Design review of a nanobody against a BON domain-containing protein

The target was a BON domain-containing protein from Betaproteobacteria.

Target sequence: MKMQLHALPFDSQIRVLKAVDDQIITAKIQTALVQHESMQHAFIHVQTFAGGVELTGWVSKAAQKQLAVALAADIQGVSYVVNNLSVRG

Starting nanobody, numbered sequentially along the chain: QVQLVESGGGLVQAGGSLRLSCAASGFTFTDYSIWWYRQAPGKEREWVAAIDTGEGDTWYADSVKGRFTISRDNAKNTVYLQMNSLKPEDTAVYYCNVNLERPGGLVERYWGQGTQVTVSA

Modelled complex:
Amino acid sequence: MKMQLHALPFDSQIRVLKAVDDQIITAKIQTALVQHESMQHAFIHVQTFAGGVELTGWVSKAAQKQLAVALAADIQGVSYVVNNLSVRG
Amino acid sequence: QVQLVESGGGLVQAGGSLRLSCAASGFTFTDYSIWWYRQAPGKEREWVAAIDTGEGDTWYADSVKGRFTISRDNAKNTVYLQMNSLKPEDTAVYYCNVNLERPGGLVERYWGQGTQVTVSA
């Protein structure tokens, strides 16, 4: 269902814009992780709330943990990152 | 306290070279990847190069591959960016960055003050 932003009260318009921002942030992070040549064999779940990003799942190398953090933190709108990734061989 | 201090910027002709340094202190340098970014006037900050912990892997943005080389000297807690075949579009303030992980997984980003690189035609 497509929401018409301009038909909402001002406070609801602000909440809708923030929710769209989080979805855009998640999508950009997911794209960056999928496209990066060094992030192969990683299974990362990205969750964004109010500009805060949590990374969960696992990577195959310790270096991938730090790379995933950097790729996420670089996305516009990210205010902080929580890294809960595990390293599994 | 965490500090990153960039140096080595300057004015250079197109086709020339510069070597940037990033001196780091206040954290266990060998435990962290170090990143170079740049920001040109009116543009968003963009990633340029990264070097993994120890003497690990390196990564480069497509726009600088083959021209820039990142390296680290763990004895000096310093990261370098060798920039060759410079172009006017490389003109920017260059920053180094480290992303420290606190208990609970919270990441804290630290940046240097930056060093200006200007490439004239």
């Amino acid at each position: 269902m497509k929401m018409q932003l301009h038909a909402l009260p001002f406070d609801s318009q602000i909440r809708v814009l923030k929710a769209v921002d989080d979805q855009i942030i998640t999508a950009k992070i997911q794209t960056a992780l999928v496209q990066h040549e060094s992030m192969q064999h990683a299974f990362i779940h990205v969750q964004t709330f109010a500009g805060g990003v949590e990374l969960t799942g696992w990577v195959s190398k310790a270096a991938q943990k730090q790379l995933a953090v950097a790729l996420a933190a670089d996305i516009q709108g990210v205010s902080y990152v929580v890294n809960n990734l595990s390293v599994r061989g | 306290q965490v500090q990153l201090v960039e140096s080595g910027g300057g004015l250079v002709q197109a086709g020339g070279s510069l070597r940037l340094s990033c001196a780091a202190s206040g954290f266990t340098f060998t435990d962290y990847s170090i990143w170079w970014y740049r920001q040109a006037p009116g543009k968003e900050r963009e990633w340029v190069a990264a070097i993994d912990t120890g003497e690990g892997d390196t990564w480069y943005a497509d726009s600088v591959k083959g021209r820039f080389t990142i390296s680290r000297d763990n004895a000096k807690n310093t990261v370098y960016l060798q920039m060759n075949s410079l172009k006017p579009e490389d003109t920017a303030v260059y920053y180094c960055n480290v992303n420290l992980e606190r208990p609970g997984g919270l990441v804290e980003r630290y940046w240097g003050q930056g060093t200006q690189v200007t490439v004239s035609a």

All structures and binding effects described here were inferred by computation, and none was observed in an experiment.

The first mutant, L106F, was predicted to bind about as well as the starting design. The binder's Leu106, in CDR3, had rested against Tyr80 on a target strand. Phenylalanine kept that contact and also reached the target's Val82. The spot appeared to have room for a larger hydrophobic side chain, but the extra contact brought no clear gain, and the starting design remained the running best.

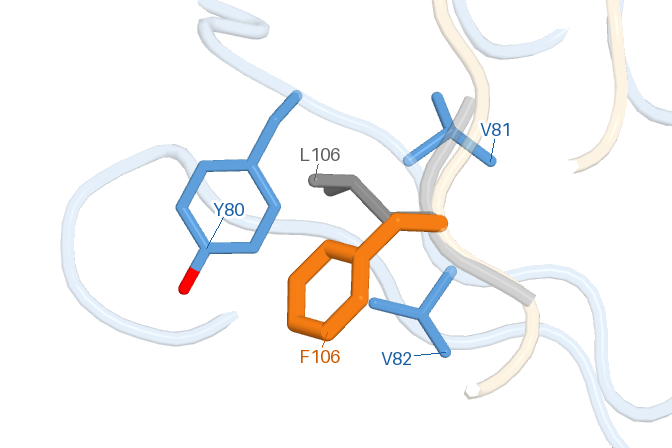
L106F beside the target's Tyr80, Val81 and Val82, with the old side chain in gray, the new one in orange and target residues in blue. The close-ups each come from a single predicted structure, whose polar contacts are dashed; the text follows the consensus of the predictions, so the two can differ.

For the mutant combining Y32H, L106D and V107L, the computed verdict was strongly destabilizing for binding. It could not be placed reliably on the target. In the running best, Tyr32 in CDR1 only grazed the target's Gln66, while Leu106 lay on its Tyr80. The binder's Val107 sat against the target's Val69 and Val81 and formed a backbone hydrogen bond with the latter, as paired strands do. A charge beside the aromatic ring, or a differently branched side chain between the valines, could have upset this pairing, though the three effects could not be separated.

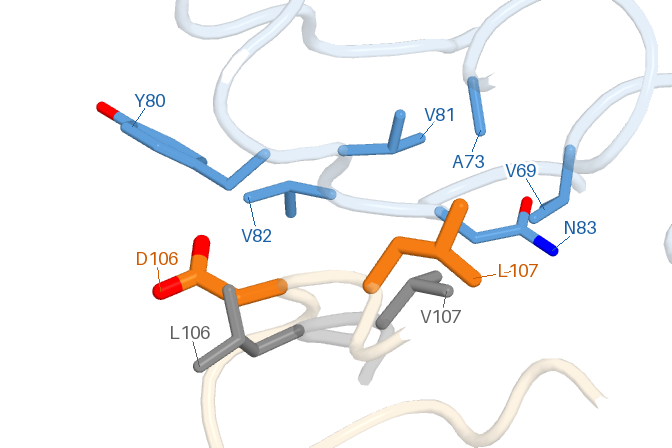
V107L and L106D near the target's Val69, Tyr80, Val81 and Val82, with the mutant laid onto the earlier design's pose.

Under the E101R substitution, interaction with the target was predicted to be heavily disfavoured. The binder's Glu101, in CDR3, had made only marginal contact with the target's Lys65 and Asn83, yet with arginine there the complex had no dependable arrangement. A likely reason was that a negative charge near the lysine had given way to a longer, positive side chain.

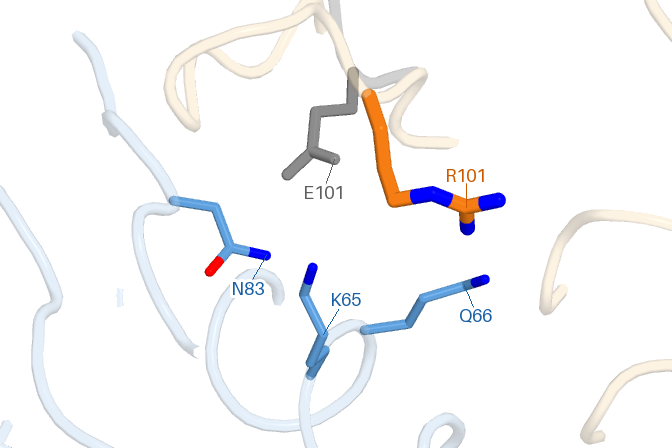
E101R near the target's Lys65, Gln66 and Asn83, with the mutant laid onto the earlier design's pose.

The mutant carrying S33G and L106V performed far worse than the running best in the predictions. Ser33, in CDR1, had hydrogen-bonded to the target's Gln66 through both backbone and side chain, and Leu106 had covered the target's Tyr80. No trustworthy binding mode emerged for the mutant. Glycine may have loosened CDR1, and the shorter valine may have fallen short of the tyrosine, but neither substitution was tested alone.

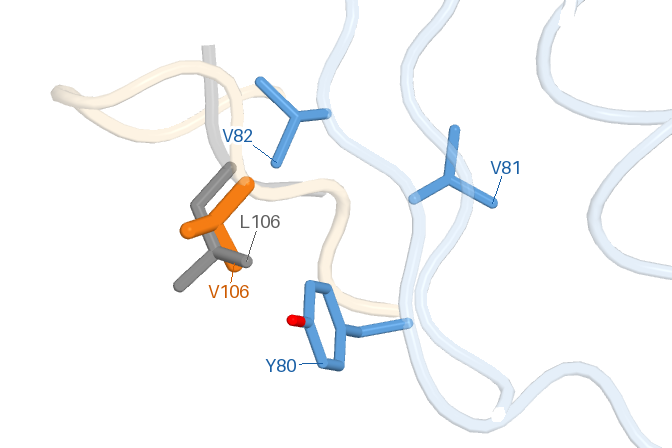
L106V near the target's Tyr80, Val81 and Val82, with the mutant laid onto the earlier design's pose.

I would call E101T a heavy loser for predicted binding. Threonine actually gained a hydrogen bond and a close contact with the target's Asn83, which the binder's glutamate had only brushed, so the new contacts did not explain the loss. What threonine and arginine shared was the removal of a negative charge near the target's Lys65. That suggested the charge mattered more than a snug fit against the asparagine, and Glu101 stayed.

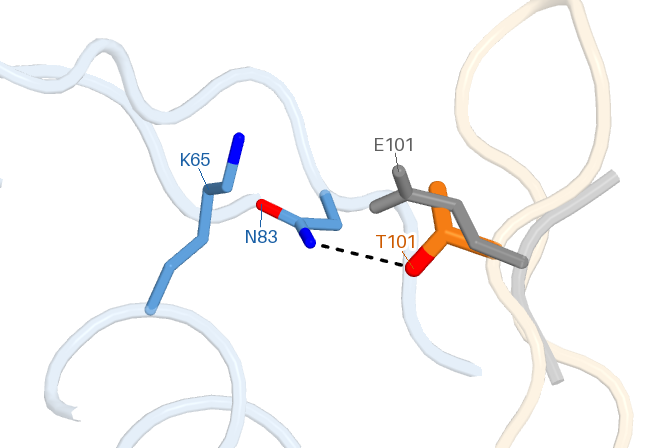
E101T beside the target's Lys65 and Asn83.

Next came W35S with G105Y, which tended to worsen modelled binding greatly. The binder's Trp35, in CDR1, had lain across Leu67 and Ala70 on a target helix, and Gly105, in CDR3, had formed a backbone hydrogen bond with the target's Asn83. The mutant's position on the target was uncertain. Serine could hardly cover the hydrophobic surface that an indole ring had covered, and tyrosine may have crowded a close backbone approach. Either could have been responsible.

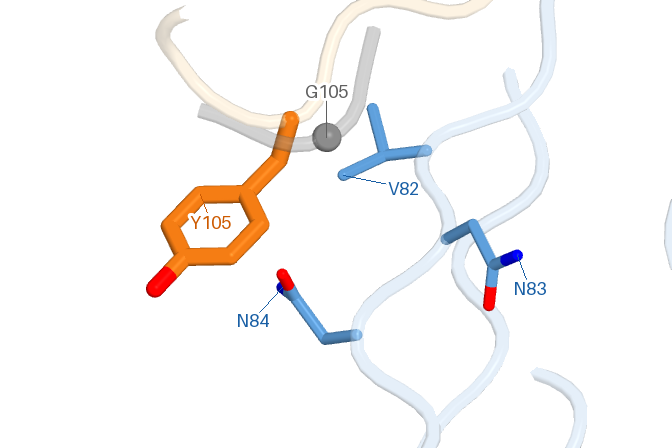
G105Y near the target's Val82, Asn83 and Asn84, with the mutant laid onto the earlier design's pose.

D31E together with V107A was predicted to render the binder much less potent than the running best. Asp31, in CDR1, had bonded to the target's Gln66 through its backbone, which glutamate could in principle also do. Alanine offered much less than Val107 had to the target's Val69 and Val81. With no reliable complex to inspect, the cause stayed open. Both mutants that altered Val107, one enlarging it and one shrinking it, had fared badly, consistent with a size preference, although both carried other substitutions.

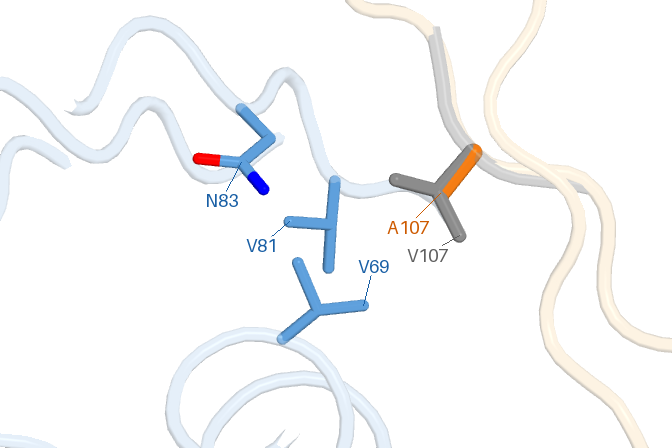
V107A near the target's Val69, Val81 and Asn83, with the mutant laid onto the earlier design's pose.

The computed verdict on T53A was stabilizing for binding. The binder's Thr53, in CDR2, had been just within reach of the target's Gln66, and alanine made no lasting contact at all. The contacts therefore did not account for the gain, though a smaller side chain may have let the neighbouring loops settle more easily. This mutant became the running best.

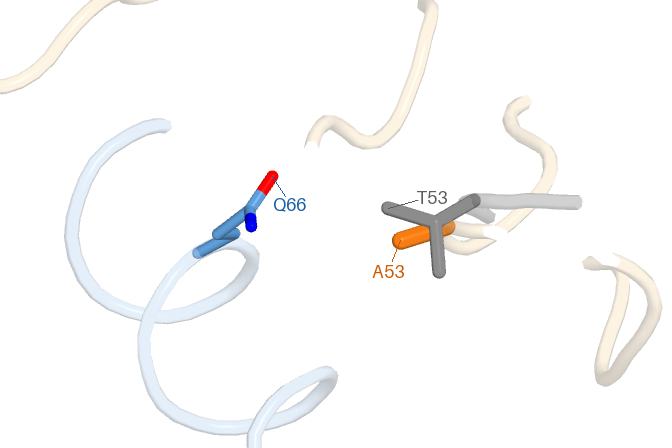
T53A near the target's Gln66.

With G105Y and R109F added, interaction with the target was expected to be strongly disfavoured. Arg109, in CDR3, had formed a salt bridge with the target's Asp74, leaned on its Ala73 and hydrogen-bonded to that alanine's backbone. Phenylalanine could supply neither polar interaction, and tyrosine again replaced the glycine that bonded to the target's Asn83. The mutant could not be docked with any certainty. Both mutants containing G105Y had now done poorly, but each had also removed another interface side chain, so the tyrosine could not be singled out.

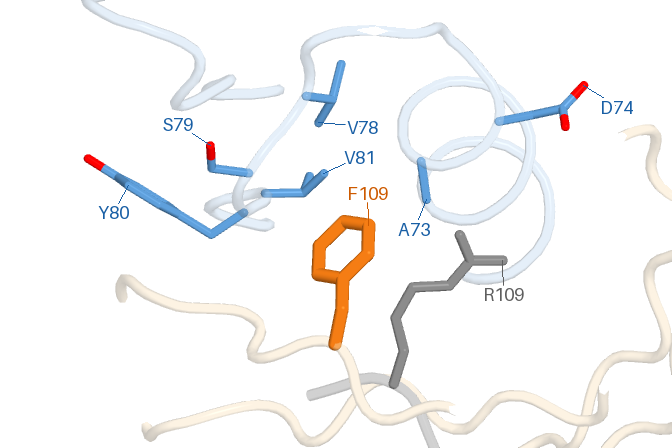
R109F near the target's Ala73, Asp74, Tyr80 and Val81.

Against the target, the mutant with D57I and N99F performed better than the running best in the predictions. Asn99, in CDR3, had only skimmed the target's Val69 and Ala70, whereas phenylalanine settled onto Val69, Ala70 and Ala73. An aromatic ring plausibly suited this nonpolar helix face better than a small amide. In CDR2, Asp57 gave up a salt bridge with the target's Lys61, and isoleucine made just a faint contact with its Ala63. The binder's Arg109 also stopped leaning on the target's Ala73. The new hydrophobic contacts may have outweighed these losses, but only the pair was tested, and both substitutions were carried forward.

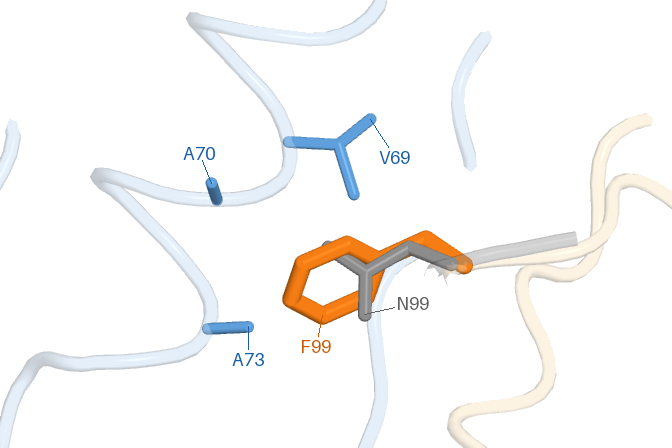
N99F beside the target's Val69, Ala70 and Ala73.

I would rate W59Q a major loser for modelled binding. The binder's Trp59, in CDR2, had hydrogen-bonded to the target's Ser38 and lain against its Ser38, Ala63 and Leu67, spanning a loop and a helix. With glutamine, no convincing complex was found. Glutamine could still donate a hydrogen bond, so the result suggested that the broad ring surface was an important part of what tryptophan provided.

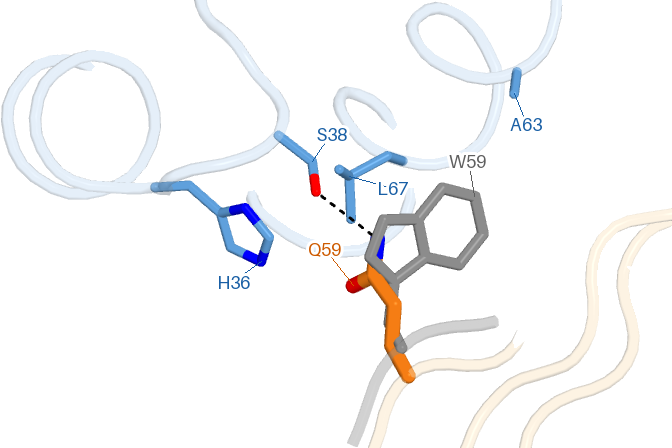
W59Q near the target's His36, Ser38, Ala63 and Leu67, with the mutant laid onto the earlier design's pose.

Then came T30D, S33A and G54K, which together tended to improve predicted binding. Ala33 lost the side-chain hydrogen bond that serine had made to the target's Gln66, but kept the backbone bond and the close contact. The hydroxyl thus seemed dispensable, while the earlier glycine mutant left open whether the position could do without a side chain altogether. Binder positions 30, in CDR1, and 54, in CDR2, had no persistent target contact before or after. The contacts did not explain the improvement, and all three substitutions entered the running best together.

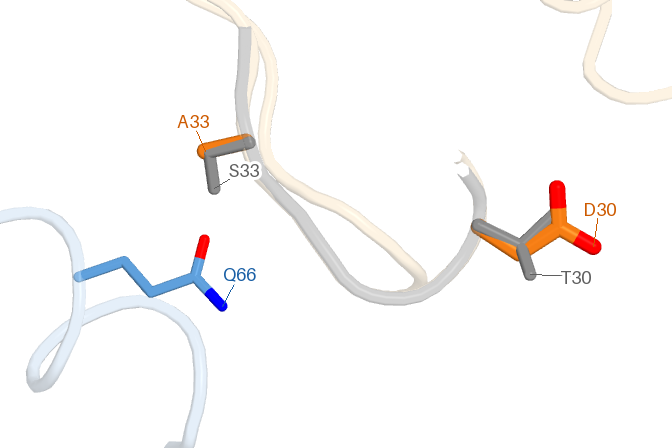
S33A and T30D, shown with the target's Gln66.

E55L, G104S and L106I in combination were predicted to leave the binder far less potent than the running best. Glu55, in CDR2, had hovered at the edge of the target's Lys61, Ala62 and Ala63, and leucine lost even that contact. Ser104, in CDR3, grazed the target's Val82 and Asn84 much as glycine had. Ile106 no longer lay on the target's Tyr80 and only brushed its Val81 and Val82. Branching close to the backbone, as in the earlier valine, may have suited position 106 poorly, but the lost charge at position 55 could also have contributed.

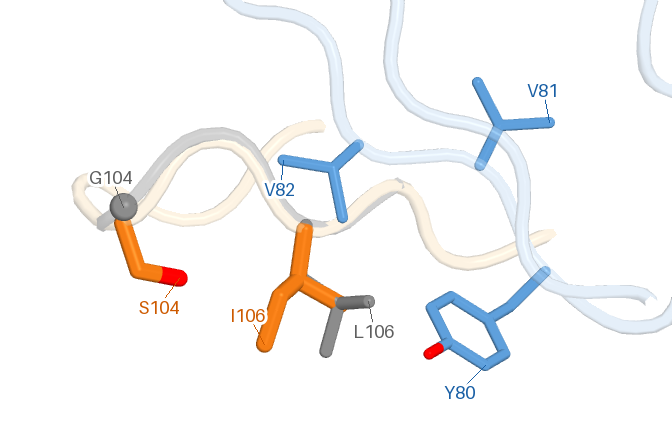
L106I and G104S, shown with the target's Tyr80, Val81 and Val82.

For W59F with F99I, the computed verdict was severely destabilizing for binding. By this stage the binder's Trp59 touched the target's His36 as well as Ser38, Ala63 and Leu67, and Phe99 covered the target's Val69, Ala70 and Ala73. The mutant found no well-defined place on the target. Both substitutions stayed hydrophobic but shrank the side chain, and Phe59 could not hydrogen-bond to the target's Ser38. Hydrophobicity alone was apparently insufficient at one or both sites.

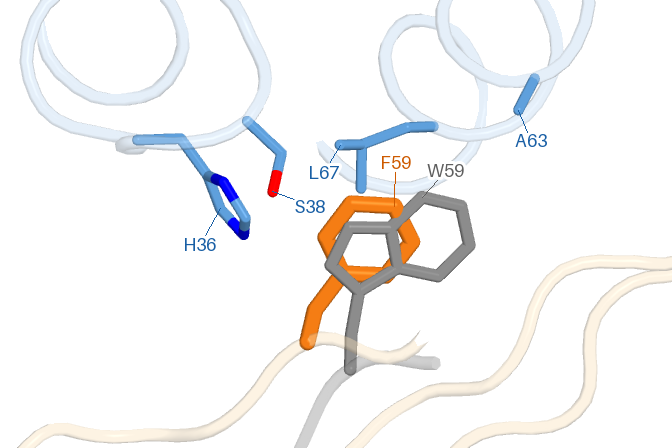
W59F near the target's His36, Ser38, Ala63 and Leu67, with the mutant laid onto the earlier design's pose.

Under E55N, interaction with the target was predicted to be disfavoured. The light contacts of the binder's Glu55 with the target's Lys61, Ala62 and Ala63 disappeared with the shorter, neutral asparagine. Because this substitution stood alone, it showed that the predictions were sensitive to this peripheral residue, perhaps through a loose electrostatic attraction to the lysine.

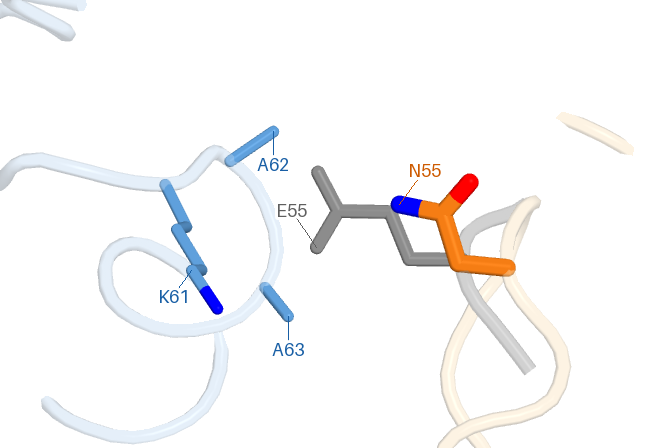
E55N near the target's Lys61, Ala62 and Ala63.

The mutant with Y32L and E55V performed much worse than the running best in the predictions. Leu32 grazed the target's Gln66 just as the binder's tyrosine had, and Val55 was out of regular contact with the target. Every replacement of Glu55 had removed its charge and accompanied a loss, which fitted the electrostatic reading. The small contact changes did not explain the size of this drop, and the tyrosine may also have helped to shape CDR1.

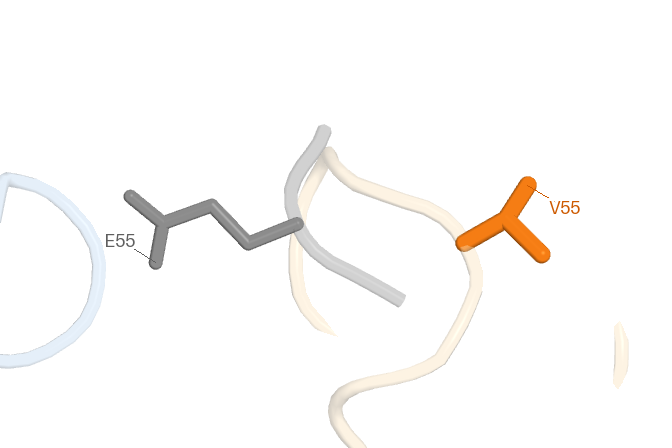
E55V, with the old binder laid onto the new pose and no target residue close enough to be drawn.

The best design overall carried T30D, S33A, T53A, G54K, D57I and N99F. It was predicted to bind far better than the starting design, with a confidently modelled interface.

Final sequence: QVQLVESGGGLVQAGGSLRLSCAASGFTFDDYAIWWYRQAPGKEREWVAAIDAKEGITWYADSVKGRFTISRDNAKNTVYLQMNSLKPEDTAVYYCNVFLERPGGLVERYWGQGTQVTVSA

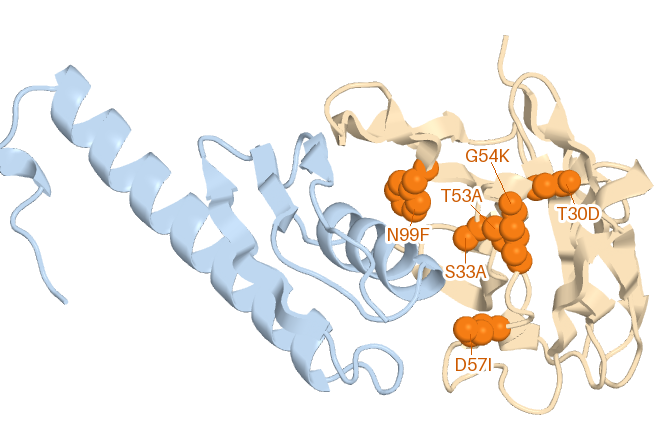
The whole final complex, with the target in pale blue, the binder in pale orange and the side chains that differ from the start as orange spheres.

For this target, the predictions favoured large aromatic side chains over the nonpolar helix face. The binder's Trp35 covered the target's Leu67 and Ala70, and Phe99 covered its Val69, Ala70 and Ala73. Trp59 spanned the target's His36, Ser38, Ala63 and Leu67 while hydrogen-bonding to Ser38. Along the target's strand edge, they favoured keeping the CDR3 backbone pairing, with Gly105 opposite the target's Asn83, Val107 against its Val69 and Val81, and leucine or phenylalanine at position 106 over its Tyr80. The backbones of binder residues 31 and 33 held the target's Gln66, with alanine sufficient at 33, and the binder's Asp52 rested on the target's Ala63.

The favoured design also matched the target's charges. Its Glu101 formed a salt bridge with the target's Lys65, its Glu55 lay near the target's Lys61, and its Arg109 and framework Tyr37 engaged the target's Asp74. The predictions argued most directly against replacing Glu101, Glu55 or Trp59. On the weaker evidence of combined substitutions, they also argued against shrinking Trp35 or Phe99, adding bulk at 105, placing a charged or beta-branched residue at 106, resizing Val107 and removing Arg109.